# Questions for a Nanobody at an Acidic, Mixed Surface

How does one small protein hold a surface that changes its chemistry from one side to the other? The target is the SH3 domain-containing protein from Streptomyces gardneri, and the binder is a nanobody. At this site the target shows acids (D10, D39, E41, E54) that call for positive charge, small and polar residues (S53, A62, G63) that offer little to grip, and an edge where cysteines C7 and C78 lie near polar T79 and Q80 and greasy L81 and P82. A binder has to answer all three at once.

Structures and rankings alike are computed predictions of interface quality; no experiment stands behind them. Numbering runs sequentially along each chain.

Target sequence: MAELNSCGYDVAGSNVNLLSGAGTRHASLGHLTCGDQVDVERKSGGWYRVTLSERSRSGIRAGTVEWVAERHLKPSVCTQLPD

Starting nanobody: EVQLVESGGGLVQPGGSLRLSCAASGRTIRELNMAWFRQAPGQEREFVAGIKKYSRIALYADSVRGRFTNSRDNSKNTLYLQMNSLRAEDTAVYYCAAHTKRIRYLERNPGEYDYWGQGTLVTVSS

Structure prediction before any mutation:
Amino acid sequence: MAELNSCGYDVAGSNVNLLSGAGTRHASLGHLTCGDQVDVERKSGGWYRVTLSERSRSGIRAGTVEWVAERHLKPSVCTQLPD
Amino acid sequence: EVQLVESGGGLVQPGGSLRLSCAASGRTIRELNMAWFRQAPGQEREFVAGIKKYSRIALYADSVRGRFTNSRDNSKNTLYLQMNSLRAEDTAVYYCAAHTKRIRYLERNPGEYDYWGQGTLVTVSS
Repeated sequence: MAELNSCGYDVAGSNVNLLSGAGTRHASLGHLTCGDQVDVERKSGGWYRVTLSERSRSGIRAGTVEWVAERHLKPSVCTQLPD
Repeated sequence: EVQLVESGGGLVQPGGSLRLSCAASGRTIRELNMAWFRQAPGQEREFVAGIKKYSRIALYADSVRGRFTNSRDNSKNTLYLQMNSLRAEDTAVYYCAAHTKRIRYLERNPGEYDYWGQGTLVTVSS
């Protein structure tokens, strides 16, 4: 069954490409960076199709749906402990 | 400015199904973080299901996971809660709630939600 994290994924790295398709041959439509978070709706090979619920730190609009290499994403943790 | 109106509640037998609707106005639901809460008599409102703005991925309380499906229909500006395999313990007033604040995770605390519907009663009884 799907093993995608329902809490979303954190971007790990700088200048992580948002691609128009699953694979490096596809055009880059912009970048994400550390601190951005995405929701993943499906996976194809080593690529995740992501949705931005918030505007990214690099200015990519909320609502954007594109592809990111799986290696650049870490599962988010839903429960946050108080400081 | 955002108004939410729930409908679809009613009396149903255990094991039955209902679909609740939450019609939104004043803002497109694509831009709303939305959730369903429920409140049984004498209890506090508890989170049932929710979905972040723009997302197609819903979160569920453990008690309803696998039985309820939360989804958005942007063309009708309406949030749906499909409730299957209903149990007596699902009896409650169901509320639709929304907010627009920037978040990392969808909040399960009712206090974080700014807009609320009037509620729709679901009774699961023989």

The starting nanobody is the first current lead. In its model, CDR2 places K52 and S55 at D39, K53 at S53 and E54, Y54 over S53, A62 and G63, and R56 at E41. CDR3 brings R102 to E54, R104 to D10 and Y105 to C78.

## 1. Y54L, R56Q, Y105S

Problem: What happens when two aromatic residues and a charge are replaced together? The mutant carries Y54L and R56Q in CDR2 and Y105S in CDR3.

Solution: It ranks far worse, and the current lead stays. Y54 covers S53, A62 and G63, R56 forms a salt bridge with E41, and Y105 rests against C78; the mutant has no reliable docked arrangement in which to look for replacements. Losing aromatic surface and charge together may be the reason, but the mutations cannot be separated.

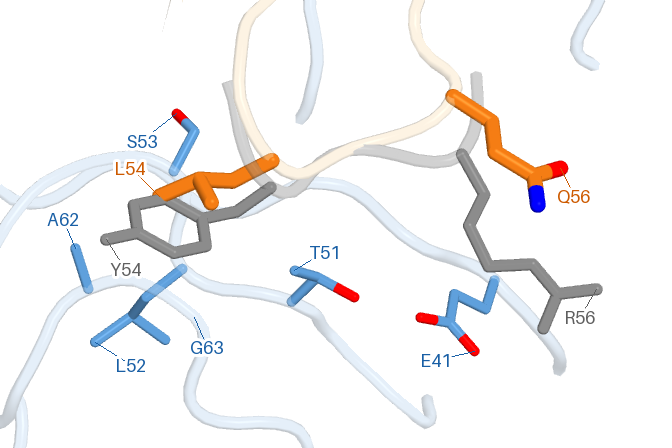
Y54L and R56Q, old side chains gray and new ones orange, with target residues E41, T51, L52, S53, A62 and G63 in blue. The close-ups each come from a single predicted structure, whose polar contacts are dashed; the description keeps to bonds found in a majority of the models.

## 2. R30Q, R102A, Y105F

Problem: Can the binder give up two arginines, one in CDR1 and one in CDR3, while a tyrosine loses only its hydroxyl? The mutations are R30Q, R102A and Y105F.

Solution: The predicted effect is neutral, so the current lead stays. R102 loses its salt bridge with E54 and its hydrogen bond to the backbone of R55, leaving A102 with only a slight touch on E54. F105 spreads over C7, S76, V77, C78 and T79, where Y105 met C78 alone. Perhaps the added aromatic contact offsets the lost charge; R30 had little contact to lose.

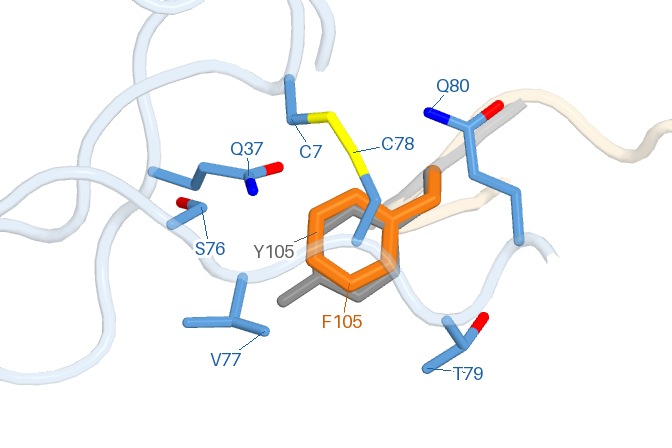
Y105F, with target residues C7, Q37, S76, V77, C78, T79 and Q80.

## 3. K52R, Y54R, S55G

Problem: Would more arginine in CDR2 suit an acidic target? This mutant combines K52R and Y54R with S55G.

Solution: A large predicted loss follows, and the lead is unchanged. The old trio supplies a salt bridge from K52 to D39, aromatic cover from Y54 over S53, A62 and G63, and a hydrogen bond from S55 to D39. The mutant finds no dependable pose. K52R keeps its charge, so the likelier costs are the lost aromatic ring and the lost polar side chain, though the blame cannot be divided.

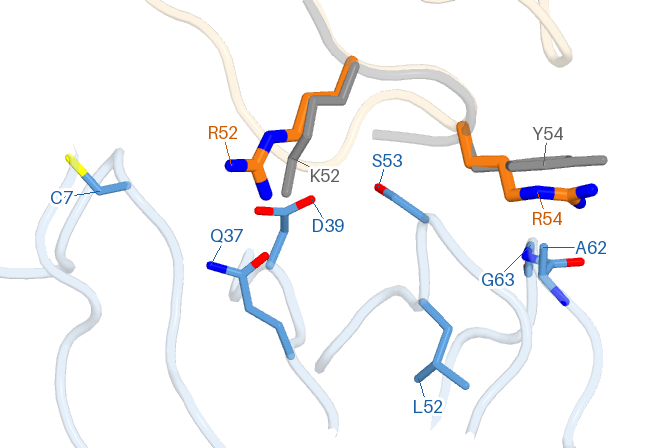
K52R and Y54R, the mutant laid onto the earlier design's pose, with target residues C7, Q37, D39, L52, S53, A62 and G63.

## 4. R102N

Problem: What if R102, in CDR3, becomes a shorter, neutral but still polar residue? R102N is the only mutation.

Solution: The mutant ranks far worse and is set aside. R102 lies along E54, pairs with its charge and bonds to the backbone of R55, whereas the model gives N102 no trustworthy placement. Lost charge is a tempting answer, yet R102A loses it too, in a mutant that holds level. The contacts do not explain why asparagine fares so badly.

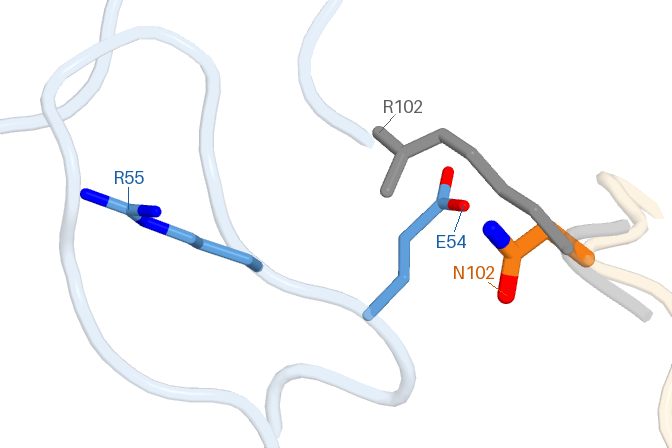
R102N, with target residues E54 and R55.

## 5. K53Y

Problem: Could K53, in CDR2, trade its charge for an aromatic ring? The mutation is K53Y, alone.

Solution: The predicted effect is strongly negative; the current lead holds its place. K53 reaches S53 through a backbone hydrogen bond and side-chain packing, and forms a salt bridge with E54. With Y53 the predicted complex loses its definition. The likely reason is charge: tyrosine cannot replace lysine's positive partner for E54.

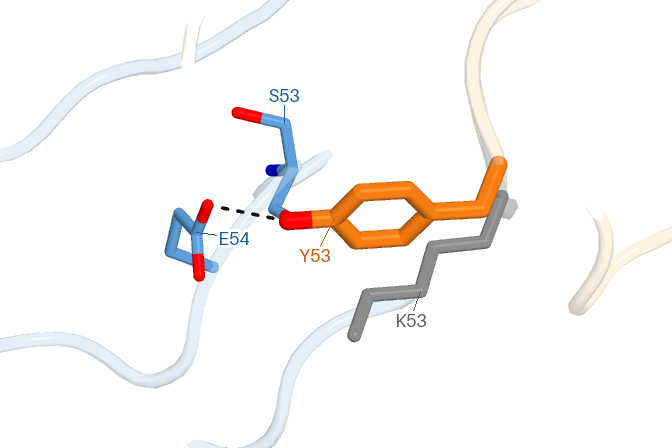
K53Y, with target residues S53 and E54.

## 6. S55N, L59T, I103N

Problem: How does the interface take more polar character in both loops? S55N and L59T fall in CDR2, I103N in CDR3.

Solution: This mutant ranks worse, and the lead remains. N55 keeps the hydrogen bond to D39 and adds contact with T51, while residue 59 still only grazes S6. In CDR3, I103's backbone hydrogen bond to E54 gives way to side-chain packing. The whole pose shifts, and R102 loses both its salt bridge with E54 and its bond to R55's backbone. Those CDR3 losses may outweigh the gain at T51, but no single mutation can be blamed.

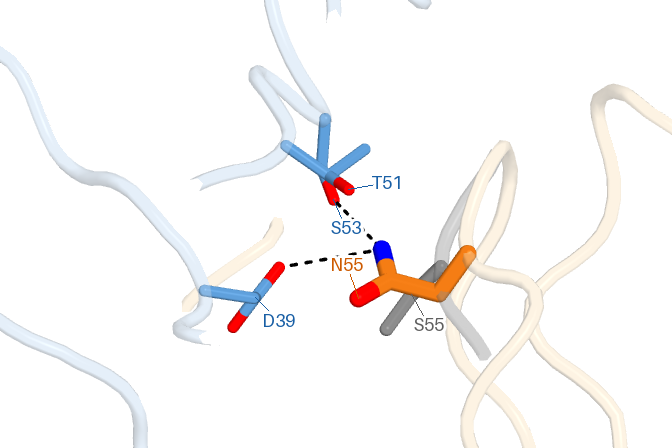
S55N, with target residues D39, T51 and S53.

## 7. R102G

Problem: What remains if R102 loses its side chain altogether? R102G tests this by itself.

Solution: The mutant ranks about level, which is not enough to displace the current lead. The salt bridge with E54 and the bond to R55's backbone disappear, leaving G102 a faint contact with E54. Meanwhile, R104 gains packing on Q37. That new contact may compensate, so R102's charge looks helpful but not indispensable in the model.

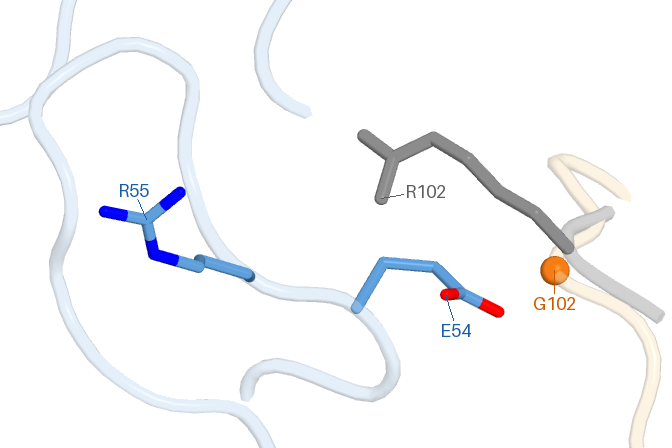
R102G, with target residues E54 and R55.

## 8. Y54D

Problem: Can a small acid stand in for the CDR2 aromatic? Here Y54D is tested alone.

Solution: No: there is a large predicted loss, and the lead is kept. Y54 covers S53, A62 and G63; D54 leaves the model without a convincing docked pose. Aspartate removes the aromatic surface and adds negative charge to a binder facing several acids, a plausible double cost.

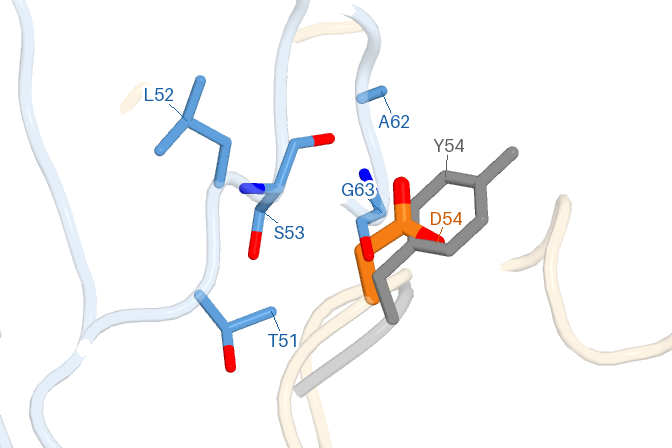
Y54D, the mutant laid onto the earlier design's pose, with target residues T51, L52, S53, A62 and G63.

## 9. Y54N

Problem: And if the replacement is polar but uncharged? The mutation is Y54N.

Solution: It ranks worse, though not by the widest margin, and the current lead stands. N54 still touches S53, A62 and G63, and even gains a hydrogen bond to S53's backbone. But neighbouring K53 loses its own backbone bond to S53. Asparagine offers less surface than tyrosine, which probably makes the same contacts weaker.

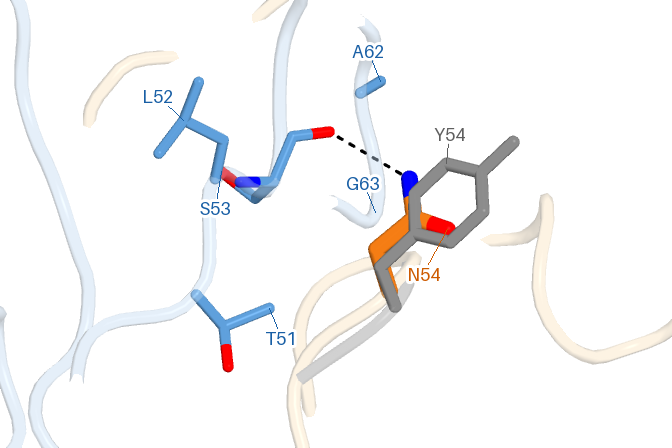
Y54N, with target residues T51, L52, S53, A62 and G63.

## 10. R30L, R56L, I103T

Problem: Do greasy side chains serve where arginines stood? R30L in CDR1 and R56L in CDR2 are joined by I103T in CDR3.

Solution: The predicted effect is negative, and the lead does not change. R56 gives up its salt bridge with E41, and L56 merely packs there. T103 retains the backbone hydrogen bond to E54, while position 30 has almost nothing to lose. The lost charge pairing may contribute, but this grouped result does not prove it.

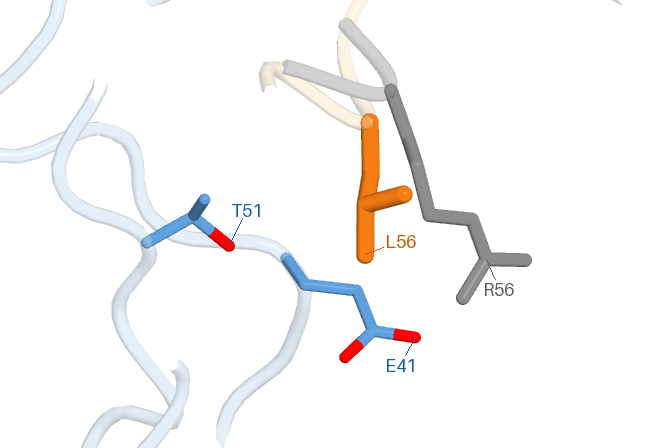
R56L, with target residues E41 and T51.

## 11. K52L, R104T, Y105M

Problem: How much positive charge can go at once? K52L in CDR2 and R104T in CDR3 each remove one, while Y105M swaps an aromatic for a flexible, greasy chain.

Solution: The mutant ranks far worse; the current lead survives. K52 pairs with D39 and R104 with D10, while Y105 packs on C78. None of the three replacements has a reliably predicted position. Two acids lose their positive partners, a likely cause of the fall, although Y105M remains entangled with it.

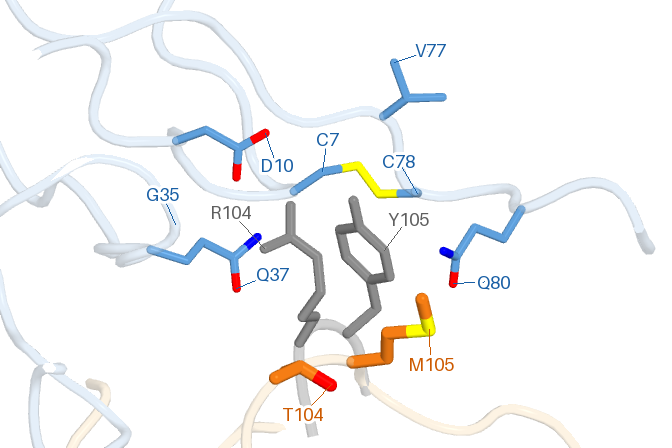
Y105M and R104T, the mutant laid onto the earlier design's pose, with target residues C7, D10, G35, Q37, V77, C78 and Q80.

## 12. L59V, K101E, Y105F

Problem: What do a trimmed side chain, a reversed charge and a missing hydroxyl add up to? The mutations are L59V in CDR2, with K101E and Y105F in CDR3.

Solution: Essentially no predicted change, so the lead stays. V59 grazes S6 as L59 did, and E101 skims E54 as K101 did. F105 broadens its packing from C78 to C7 and S76 as well. The first two sites are marginal here, which may explain their small effect; the wider aromatic contact brings no visible gain.

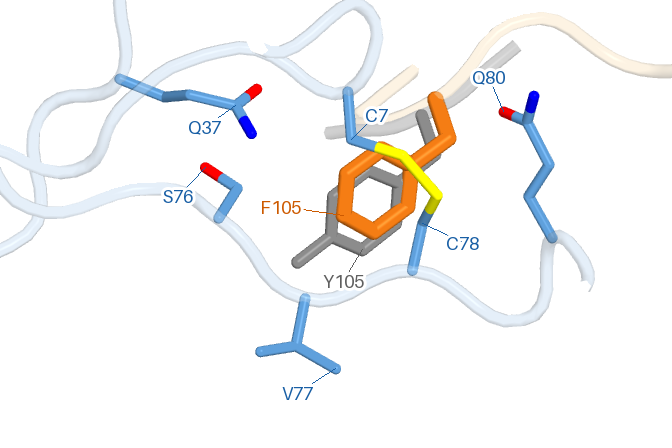
Y105F, with target residues C7, Q37, S76, V77, C78 and Q80.

## 13. Y54S

Problem: Is a small hydroxyl enough at CDR2 position 54? Y54S is the sole mutation.

Solution: The predicted loss is large, and the current lead is retained. Y54's cover over S53, A62 and G63 has no confidently modelled successor. Serine keeps a hydroxyl but drops the ring, so the aromatic surface is probably what matters.

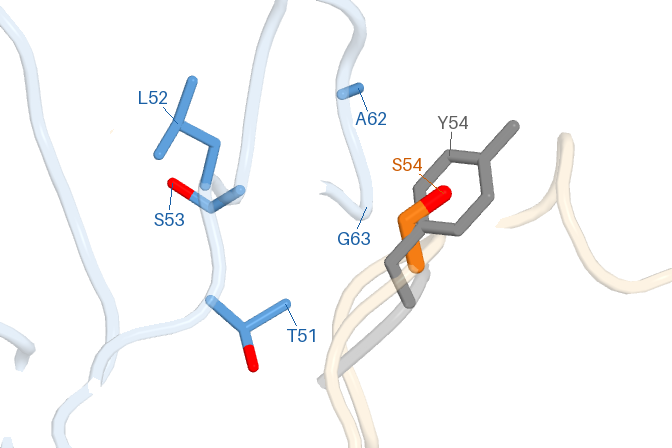
Y54S, with target residues T51, L52, S53, A62 and G63.

## 14. R56P, L59R, R108L

Problem: What if charge and grease change places? R56P and L59R alter CDR2, and R108L alters CDR3.

Solution: This mutant ranks better and becomes the current lead. P56 loses the salt bridge with E41 but packs on E41 and T51. R59 moves from a graze on S6 to contact with C7 and L81, and L108, where arginine had no steady partner, meets L81 and P82. R104 and Y105 also gain contact with Q37, and Y105 with C7. Greasy L108 beside L81 and P82 is a sensible match, but the credit belongs to the group.

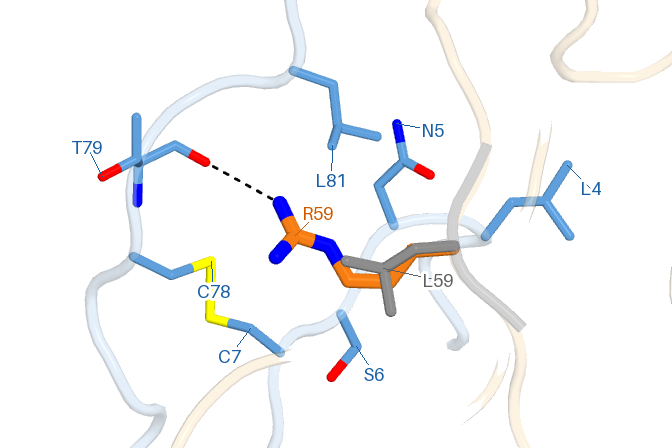
L59R, with target residues L4, N5, S6, C7, C78, T79 and L81.

## 15. L108I

Problem: Does the shape of a greasy CDR3 side chain matter? L108I is made on the new lead.

Solution: The ranking barely moves, and the current lead stays. L108 packs on L81 and P82; I108 turns to L4 instead, and R59 loses its contact with L81. One greasy contact replaces another, which may be why the balance holds.

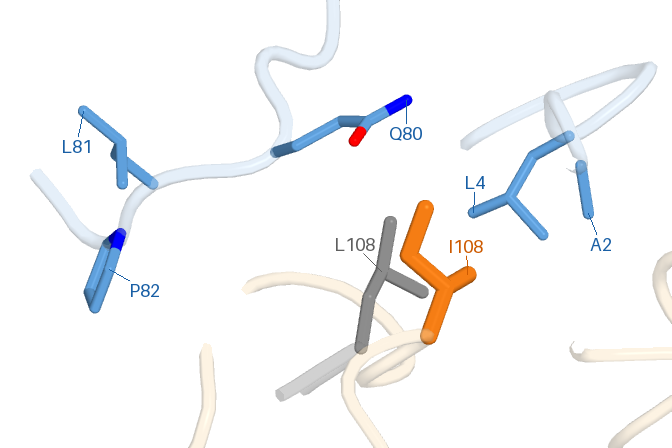
L108I, with target residues A2, L4, Q80, L81 and P82.

## 16. Y105Q

Problem: Should CDR3 position 105 remain aromatic? Y105Q replaces the ring with a polar amide.

Solution: A predicted gain, and the mutant takes over as the current lead. In the previous lead, Y105 packs on C7, Q37, S76 and C78 and bonds to V77's backbone. Q105 keeps C7 and the V77 bond, then adds hydrogen bonds to T79's backbone and side chain. R59's contact with L81 is lost. The polar match with T79 probably outweighs the reduced packing.

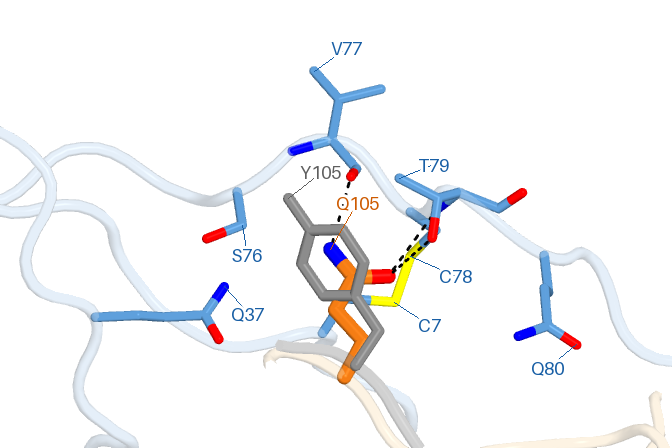
Y105Q, with target residues C7, Q37, S76, V77, C78, T79 and Q80.

## 17. R102K

Problem: Is any positive charge at position 102 as good as arginine? R102K keeps the charge in CDR3 but changes its carrier.

Solution: The mutant ranks about the same, so the current lead is not replaced. K102 still packs on E54, but R102's salt bridge and its bond to R55's backbone are absent. R59 picks up contact with C78, which may help to balance the loss.

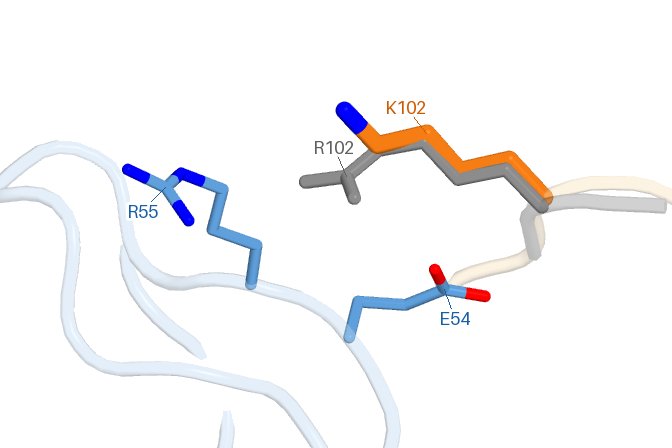
R102K, with target residues E54 and R55.

## The overall best

The best design is the Y105Q mutant, which also carries R56P, L59R and R108L. It ranks far better than the starting nanobody, with moderate confidence in its predicted interface.

Final nanobody: EVQLVESGGGLVQPGGSLRLSCAASGRTIRELNMAWFRQAPGQEREFVAGIKKYSPIARYADSVRGRFTNSRDNSKNTLYLQMNSLRAEDTAVYYCAAHTKRIRQLELNPGEYDYWGQGTLVTVSS

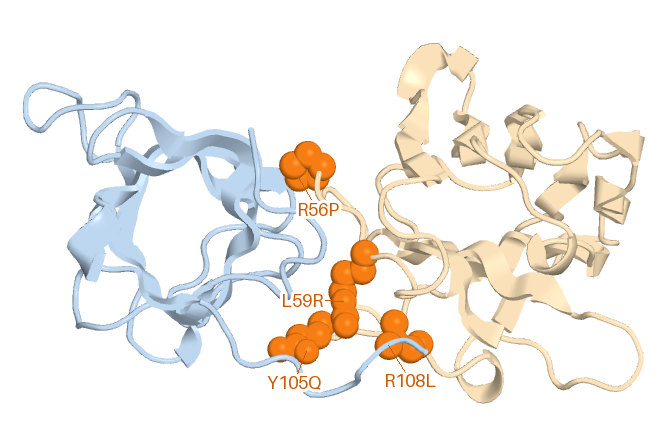
The whole final complex, target pale blue and binder pale orange, with side chains that differ from the start shown as orange spheres.

## What does this target want from a binder?

The predictions favor positive charge facing the acids: K52 toward D39, K53 toward E54 and R104 toward D10. K53Y supports this directly; the evidence for K52 and R104 comes from grouped mutations. S55 adds a hydrogen bond to D39, and asparagine can form it too, though in a mutant that ranks worse.

Position 54 wants an aromatic side chain over S53, A62 and G63. Every replacement tried there ranks worse, alone or in company, so small, acidic or merely polar substitutes are best avoided.

Position 102 is subtler. Arginine makes the fullest contacts with E54 and R55, yet lysine and glycine rank level, as does alanine in a group. Asparagine is the one to avoid, for reasons the contacts leave open.

At the far edge, position 105 favors glutamine, which can bond with V77 and T79; phenylalanine gains contact without gaining rank. Position 108 accepts leucine or isoleucine near the target's greasy residues. R59 and P56 belong to the successful combination, but their separate worth is untested. Charge at position 56 is therefore not essential, even though leucine there appears in a losing group. The backbone bond from I103 to E54 is worth preserving, with caution, since its loss appears only among grouped changes.